The starting design is a 124-residue nanobody that sits against RsmD, the 16S rRNA (guanine(966)-N(2))-methyltransferase of Brochothrix thermosphacta.

Target sequence: MRVVAGSVRNHQLKAVPGDKTRPTTDKIKESMFNIIGPYFDGGKALDLFAGSGGLGIEALSRGIEETVFVDQAAPAIKIIQENIAKCHLEERAIVKKGEALQTLKQLGASGESYQLIFLDPPYNFHEMDALLIKIEELKMVTTSSIIIVEHEKTYELEDTIGGFKRFKQALYGITSLSFYELGE

Starting design: EVQVVESGGGLVQPGGSLRLSCAASGFPQIYMINHYAWYRQAPGNQHERVAIIRSKGKWIYRDSVKGRFTISRDNAKNTGYLQMNSLKSEDTAVYYCATLFTSDILGVIALVYWGQGTQVTVSS

Predicted complex (target, then binder):
């Protein structure tokens, strides 16, 4: 797994050992960022189930100013920190060990908003709607923000969740990417 | 062969207007143009996103151009437009169109093509 484009492109990233993280191939990551970018000029990103940190690091490489990386697994936190250090991104990364919903509540109290939020939970996670509703309630997004959900296509998401509207869905075999923004 | 061609740049006085065009051609019929995005780059600066218009979803503008620039598209002509009014010296840059192609049939297709750039110069 590597950084596909931007300021730290071609850096190799370590994977988290075992089956805890769902792999996002370089091709899926490139396609995802072609849809949401391909480049950014600042703003913040949130990688809520960060795993190896591949999505959050790609966002930094493509011009996002700061990424918050969240994962509850200690092995994932170590790999995220190693990958950030390998890319020399320590000054632009905040790494938090924690459960997704509790960490959202903590981040929401700061009053900051995120231009990009990545949701790539484990395959048995069934609370995606609740996460999106909570993100909206906590005012963690603006009208230009995008939430990217990686899920199995058999876990169907609605076109509308709270105030969010899906503007794109992309299928890559059994993997689906759903792209949400605040509706008008 | 897919081509994206910008036009409409030029020299204009502060307060003036220009209309940029981004014409896409040569793509297979199974491709759809998902969005047009305008980026600009002044000398010594990184690219910055000016505006984006998607087939579904919002029209998004950079804060510094809101109220002055209007993005639009004509799907029959496969062309995106950027109407730039009340131009300021800080709008001087090369403007690039990025066109995203996707396919409803081939979900793995999400390809960005860039035009060559068109110069916009705002000076008295």
């Amino acid at each position: 797994m590597r950084v596909v484009a931007g300021s730290v492109r071609n850096h190799q990233l370590k994977a988290v050992p075992g089956d805890k993280t769902r792999p996002t191939t370089d091709k899926i990551k490139e396609s995802m960022f072609n849809i949401i970018g391909p480049y950014f000029d600042g703003g913040k990103a949130l990688d809520l189930f960060a795993g190896s940190g591949g999505l959050g690091i790609e966002a930094l490489s493509r011009g996002i100013e700061e990424t918050v990386f969240v994962d509850q697994a200690a092995p994932a936190i170590k790999i995220i920190q190693e990958n950030i250090a390998k890319c020399h991104l320590e000054e632009r990364a905040i790494v938090k060990k924690g459960e997704a919903l509790q960490t959202l509540k903590q981040l929401g109290a700061s009053g900051e908003s995120y231009q990009l939020i990545f949701l790539d939970p484990p395959y048995n996670f069934h609370e995606m709607d609740a996460l999106l509703i909570k993100i909206e309630e906590l005012k963690m997004v603006t009208t230009s923000s995008i939430i990217i959900v990686e899920h199995e296509k058999t876990y169907e998401l609605e076109d509308t969740i709270g105030g969010f509207k899906r503007f794109k869905q992309a299928l890559y075999g059994i993997t689906s990417l759903s792209f949400y923004e605040l509706g008008e | 062969e897919v081509q994206v061609v910008e036009s409409g740049g030029g020299l204009v006085q502060p307060g003036g207007s220009l209309r940029l065009s981004c014409a896409a051609s040569g793509f297979p019929q199974i491709y759809m143009i998902n969005h047009y995005a305008w980026y600009r780059q002044a000398p010594g600066n990184q690219h910055e996103r000016v505006a984006i218009i998607r087939s579904k979803g919002k029209w998004i503008y950079r804060d510094s151009v809101k109220g002055r620039f209007t993005i639009s598209r004509d799907n029959a002509k496969n062309t995106g437009y950027l109407q730039m009014n009340s131009l300021k010296s800080e709008d001087t840059a090369v403007y690039y169109c990025a066109t995203l192609f996707t396919s409803d049939i081939l979900g793995v297709i999400a390809l960005v093509y860039w035009g060559q750039g068109t110069q916009v110069t705002v000076s008295s």

Residues are numbered sequentially along each chain, not by an antibody scheme. The binder's CDR3 lies against target helix residues Ser31, Asn34 and Ile35 and reaches Tyr172. Its CDR2 meets the target strands around Phe167 and Glu181, while its framework covers the target loop from Gly37 to Asp41. Every structure and every effect on binding described here is computed, not measured.

Q: Is the K58L mutant predicted to be a better binder than the start?

A: No, it is predicted to be far worse. In CDR2, Lys58 hydrogen-bonds to the backbone of target Thr143 and Leu182, rests on Glu181 and bonds to it through its own backbone. The mutant cannot be placed reliably on the target, probably because a leucine side chain has no hydrogen bonds to offer.

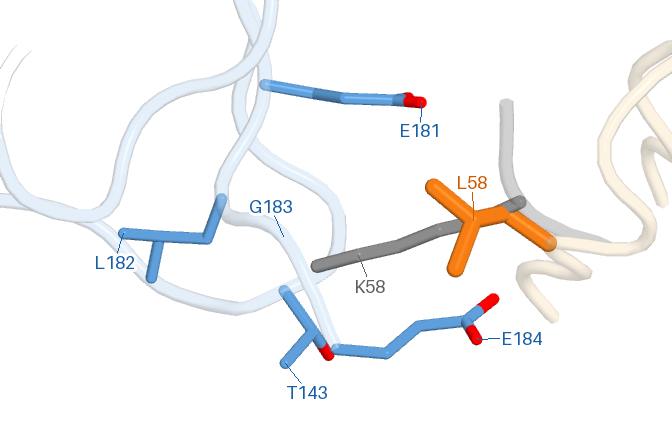
K58L beside target Thr143, Glu181 and Leu182, with the old side chain gray, the new one orange and target residues blue. In every panel, a dashed line is a polar contact in that particular model; the text goes by what most predictions agree on, which may be fewer bonds.

Q: Does A110L gain or lose predicted affinity?

A: It loses a great deal. Ala110 in CDR3 nestles against target Ser31 and Ile35, with its backbone bonded to Asn34. With leucine, no dependable binding mode emerges. The larger side chain likely does not fit so close to the helix.

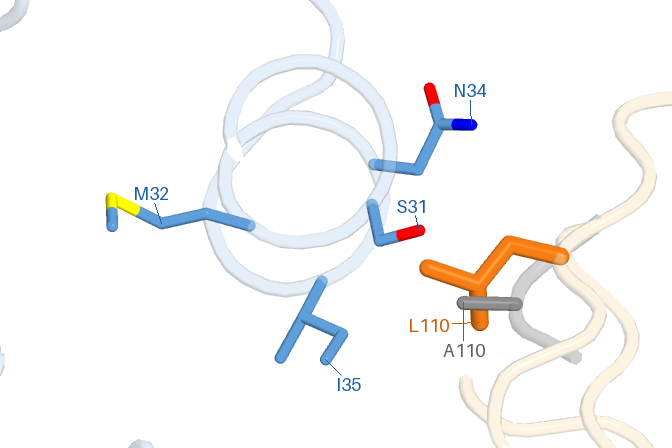
A110L with target Ser31, Met32, Asn34 and Ile35.

Q: Suppose I order K56G with A110G. Should I expect better or worse binding?

A: Expect much worse. Lys56 in CDR2 only grazes target Phe167, whereas binder Ala110 sits on the helix, and the double mutant's placement is uncertain. Losing the alanine methyl group is a plausible cause, but either glycine could loosen its loop.

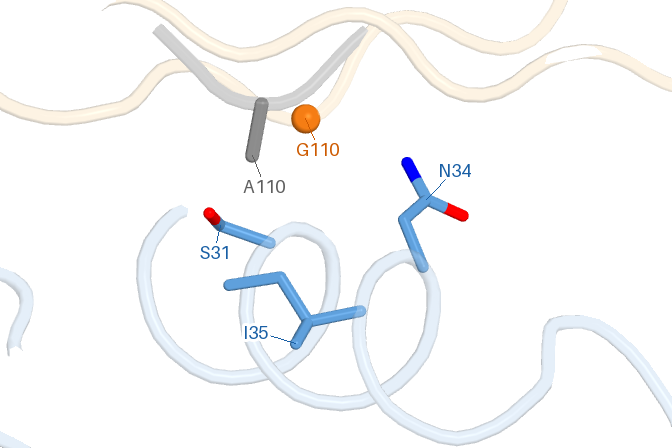
A110G with target Ser31, Asn34 and Ile35.

Q: Does predicted binding survive V112D intact?

A: No, it weakens sharply. Val112 in CDR3 leans on target Asn34, and the mutant finds no convincing position. Aspartate may be costly here because its charge would be partly shielded from water without a partner.

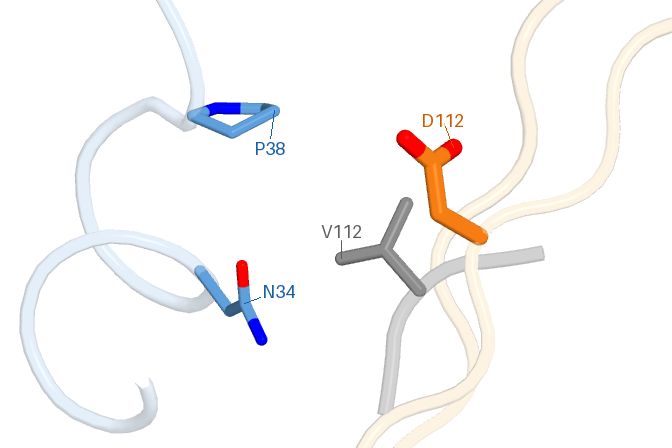
V112D with target Asn34 and Pro38.

Q: Is V112Y predicted to be the better binder?

A: No, it too is predicted to be far worse. A large aromatic ring replaces the compact valine beside target Asn34, and the complex again becomes uncertain. Together with the aspartate result, this suggests a site that limits both size and charge.

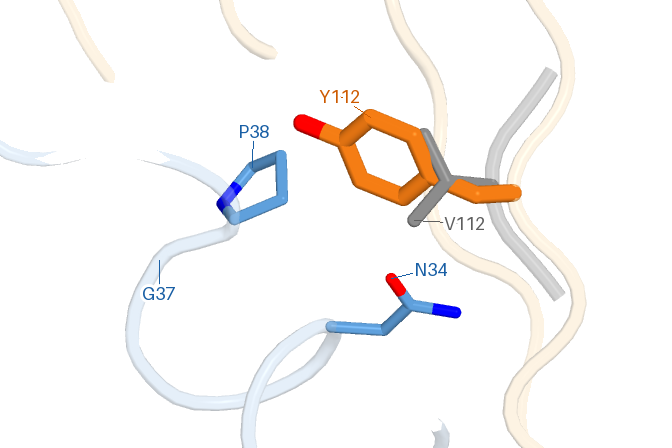
V112Y with target Asn34, Gly37 and Pro38.

Q: Does K56S with V108A gain or lose affinity?

A: Neither; predicted affinity is about the same, so the start remains the best design so far. Binder Ser56 gives up a faint contact with target Phe167. In CDR3, Val108 touches target Tyr172, while the smaller Ala108 lies against Ala170, Leu171 and Tyr172. Binder Lys58 trades its backbone hydrogen bond to target Glu181 for a salt bridge. Neither replaced side chain appears essential.

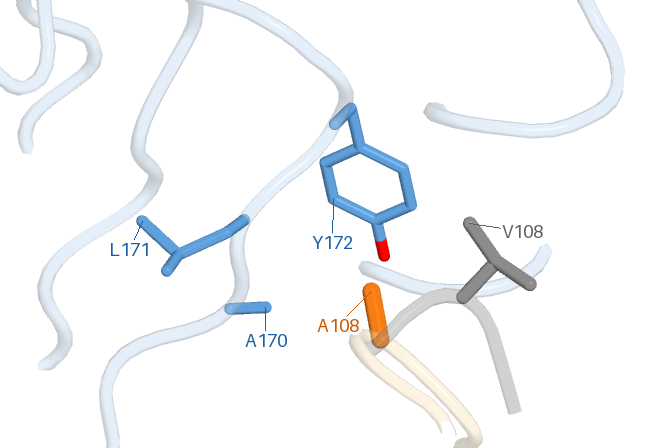
V108A with target Ala170, Leu171 and Tyr172.

Q: If I order L106P, is it expected to bind better or worse than the best design so far?

A: Better, and the change is carried forward. Leu106 in CDR3 has no stable partner, but Pro106 rests on target Leu171. Binder Gly107 gains a backbone-to-backbone hydrogen bond with that leucine, and binder Ile109 gains contact with target Lys27 and Ser31. Proline restricts the backbone and may hold the loop in a shape that suits the strand. This apparently outweighs two losses: binder Arg49's bond to the target Ile36 backbone and binder Val108's contact with target Tyr172.

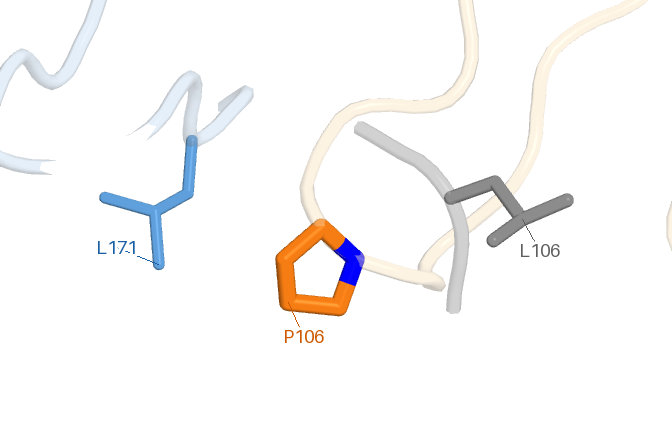
L106P with target Leu171, the old binder laid onto the new pose.

Q: Does predicted binding survive G107L intact?

A: No, it weakens. Binder Leu107 keeps glycine's backbone bond to target Leu171 and adds contact with Tyr172. However, binder Ile109 loses that same tyrosine, and binder Val112 loses contact with target Pro38. The added side chain may displace its neighbours or resist a bend that glycine takes easily.

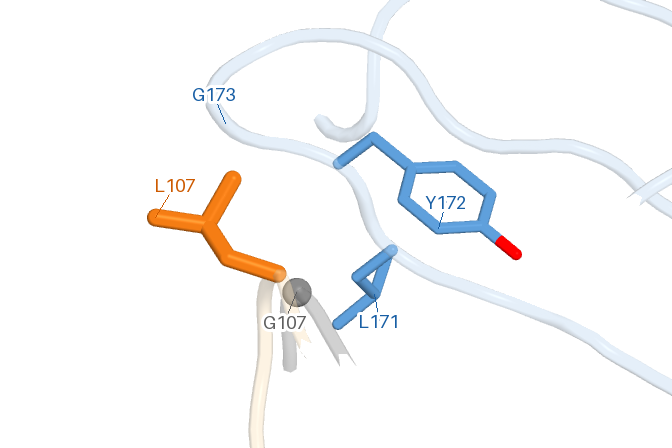
G107L with target Leu171, Tyr172 and Gly173.

Q: Is the mutant with N34D and I109L predicted to be the better binder?

A: Yes, it is predicted to be better, and both changes are kept. The binder's own Asn34, in CDR1, has no lasting contact, whereas Asp34 forms a salt bridge with target Lys168. In CDR3, Leu109 meets target Lys27, Ser31 and Tyr172, just as isoleucine does. Binder Arg54 loses its salt bridge to target Glu181. The new charge pair is an appealing explanation, but leucine could also fit better, and neither change is tested alone.

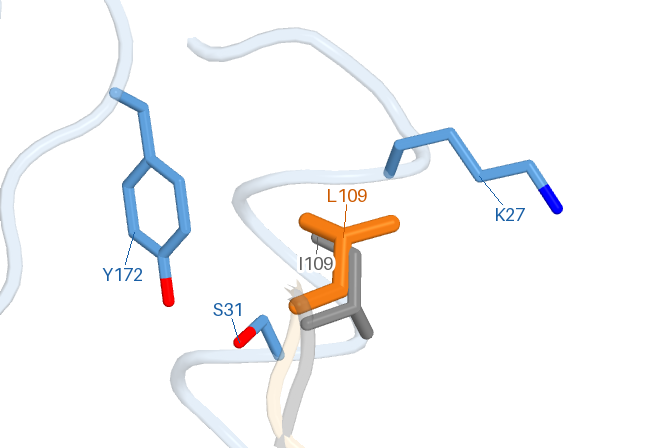
I109L with target Lys27, Ser31 and Tyr172.

Q: Does K56M with T102Q gain or lose predicted affinity?

A: It loses heavily. Thr102 in CDR3 touches target Lys168, and Gln102 keeps that contact and adds a hydrogen bond. Binder Met56 no longer brushes target Phe167, and binder Lys58 loses its backbone bond to target Glu181. These modest shifts do not explain so large a drop or show which change causes it.

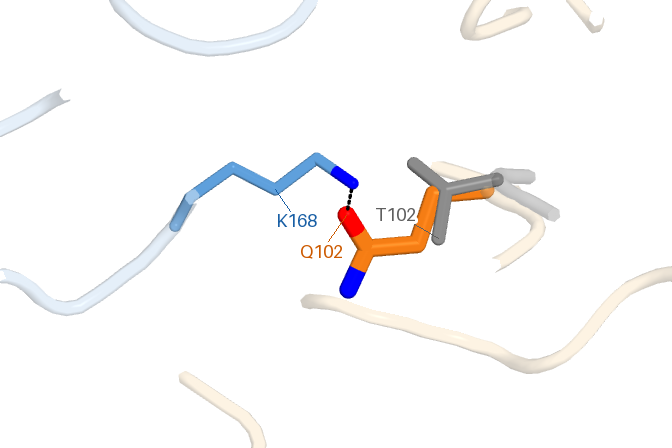
T102Q with target Lys168.

Q: I am considering L109A. Should it bind better or worse than the best design so far?

A: Worse; predicted binding drops. Binder Leu109 spans target Lys27 and Ser31 on the helix and Tyr172 on the strand, while alanine hardly reaches any of them. A larger nonpolar side chain seems necessary to fill that gap.

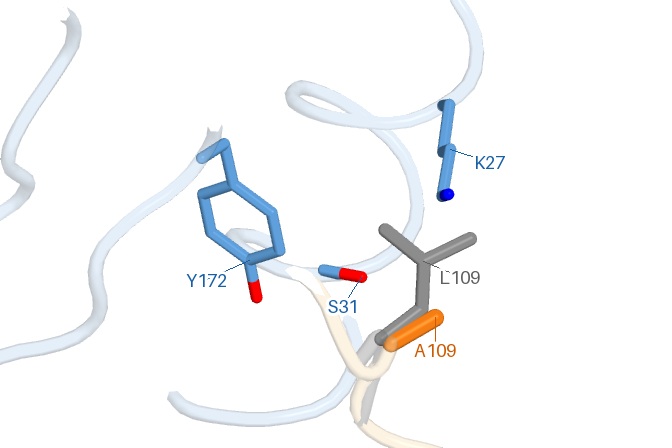
L109A with target Lys27, Ser31 and Tyr172.

Q: Does predicted binding survive K56V intact?

A: Yes, it is about the same, and the change is not kept. Binder Val56 sits against target Phe167, which lysine only skims, and binder Arg54 regains its salt bridge to target Glu181. Valine is a reasonable neighbour for an aromatic ring, yet the extra contacts bring no clear benefit.

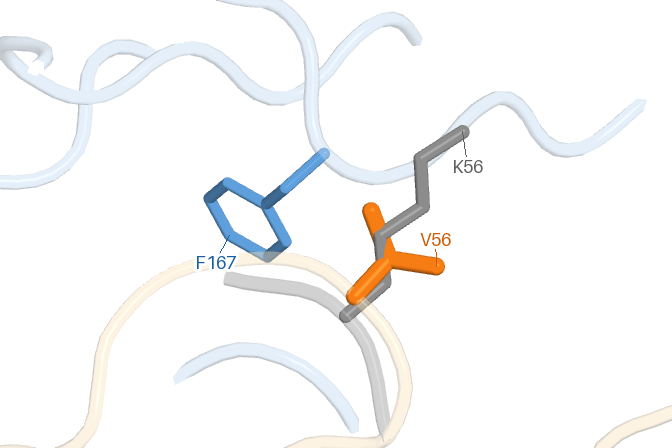
K56V with target Phe167.

Q: Is V112E predicted to be the better binder?

A: No, it is predicted to be far worse. Binder Val112's contact with target Asn34 gives way to a complex too uncertain to interpret. Glutamate reaches farther than aspartate but fares similarly, supporting the idea that negative charge is unwelcome here.

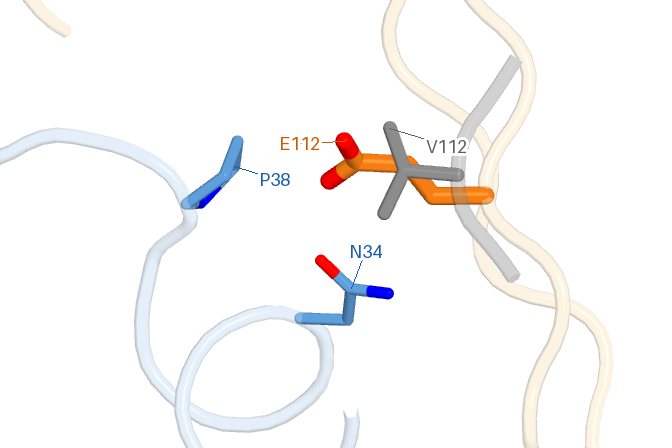
V112E with target Asn34 and Pro38.

Q: Does K56W with L100W gain or lose predicted affinity?

A: It loses by a wide margin. Leu100 in CDR3 fits against target Asn34 and Ile35, while binder Lys56 is only just in reach of target Phe167. With two tryptophans, the binder has no reliable placement. Crowding at the helix seems likely, though the two changes cannot be separated.

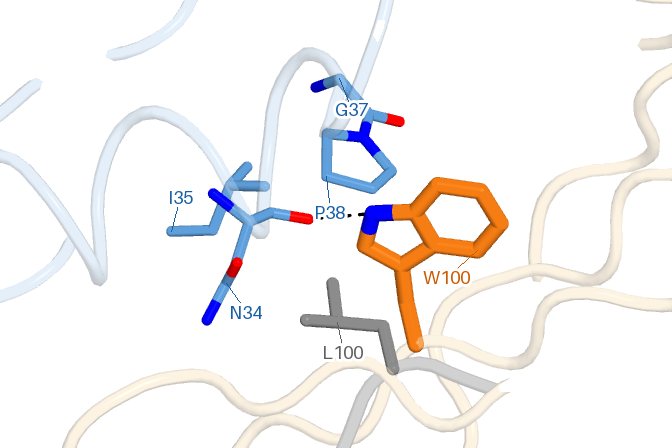
L100W with target Asn34, Ile35, Gly37 and Pro38.

Q: If I order K56T, should I expect better or worse binding?

A: Neither; it is predicted to be about the same, so lysine stays. Binder Thr56 lacks even lysine's light contact with target Phe167. Binder Arg54 and Lys58 both gain salt bridges to target Glu181, while Lys58 loses its backbone bond there. Contact from position 56 seems to count for little.

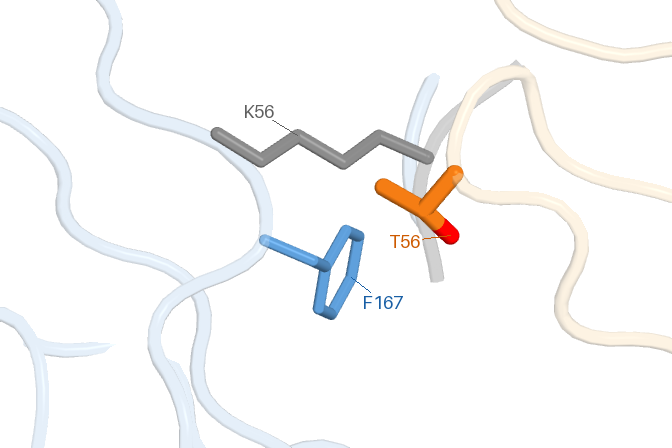
K56T with target Phe167.

Q: Does predicted binding survive V112T intact?

A: Yes, it is essentially unchanged, and valine stays. Binder Thr112 keeps valine's contact with target Asn34 and adds a hydrogen bond to it, while binder Arg54 gains one to the target Ile35 backbone. Threonine is uncharged and shaped much like valine, which probably explains why it is tolerated where aspartate, glutamate and tyrosine are not.

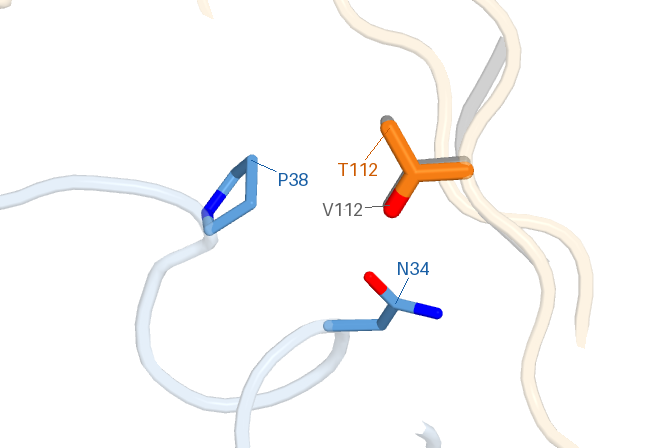
V112T with target Asn34 and Pro38.

Q: Is G57N with L109H predicted to be the better binder?

A: No, it is predicted to be far worse. Gly57 in CDR2 lightly touches target Phe167 and Glu181, but Asn57 holds no steady contact. Binder His109 keeps leucine's three partners and adds target Ile28. Binder Lys58 gains a salt bridge to target Glu181 but loses its backbone bond there and its bond to Leu182, and binder Glu48 moves off target Asp41. Asparagine may distort CDR2, or the polar histidine ring may suit leucine's space poorly; either could be responsible.

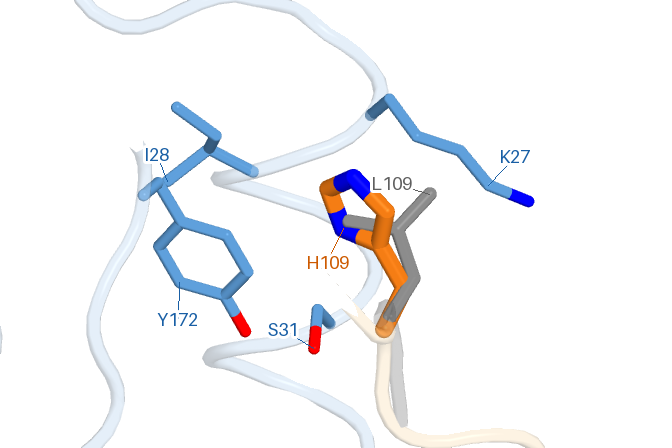
L109H with target Lys27, Ile28, Ser31 and Tyr172.

Q: Does H35Q gain or lose predicted affinity?

A: It gains, and the change is kept. His35 in CDR1 grazes target Asn34, Ile35 and Gly37, and Gln35 grazes only the first two, so direct contacts do not explain the result. In the binder's framework, Arg49 gains a hydrogen bond from its backbone to target Asp41, and Glu48 no longer sits against that aspartate. Glutamine may allow a small shift that relieves the repulsion between two negative charges.

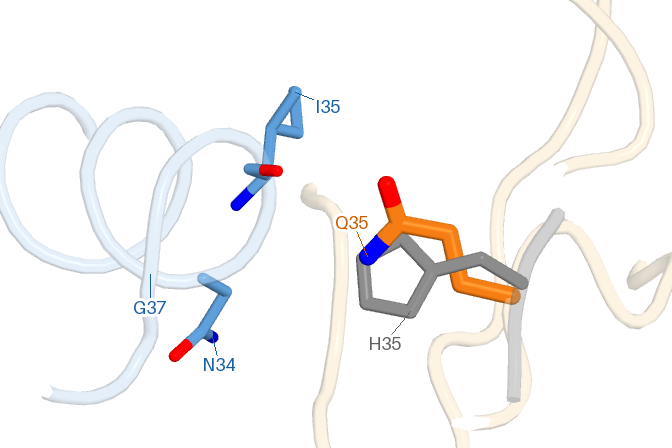
H35Q with target Asn34, Ile35 and Gly37.

The best design overall carries N34D, H35Q, L106P and I109L. It is predicted to bind far better than the start, and its interface is modelled with confidence.

Final design: EVQVVESGGGLVQPGGSLRLSCAASGFPQIYMIDQYAWYRQAPGNQHERVAIIRSKGKWIYRDSVKGRFTISRDNAKNTGYLQMNSLKSEDTAVYYCATLFTSDIPGVLALVYWGQGTQVTVSS

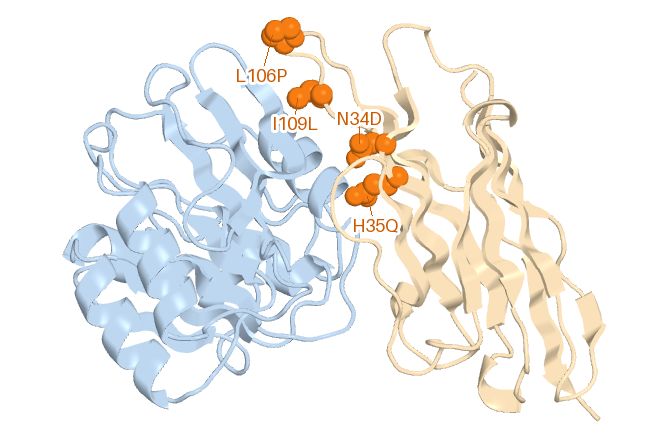
The whole final complex, with the target pale blue, the binder pale orange and side chains that differ from the start as orange spheres.

Along the target helix, the predictions favor a close fit from uncharged CDR3 side chains: alanine at 110, valine or threonine at 112, leucine at 100, and a leucine-sized nonpolar residue at 109 that also reaches target Tyr172. Beside target Leu171, they favor binder Pro106 followed by Gly107, whose backbone pairs with the strand.

Around this core, they favor matched polar groups. Binder Lys58 supplies hydrogen bonds to the target backbone, and binder Asp34 and Arg62 pair with target Lys168 and Asp41 respectively, although neither salt bridge is tested in isolation. Glutamine is preferred to histidine at binder position 35. Framework Tyr39 and Trp114 cover target Pro38 and Tyr39 in the final model, while binder position 56 accepts lysine, valine or threonine about equally.

The predictions argue against leucine at binder positions 58, 107 and 110, alanine at 109, and an acidic or large aromatic side chain at 112. Gly110, Trp100, Gln102, Asn57 and His109 are also suspect, but appear only in double mutants. Extra contacts alone do not ensure better predicted binding, so preserving the fit at the helix and the hydrogen bonds to the target backbone comes first.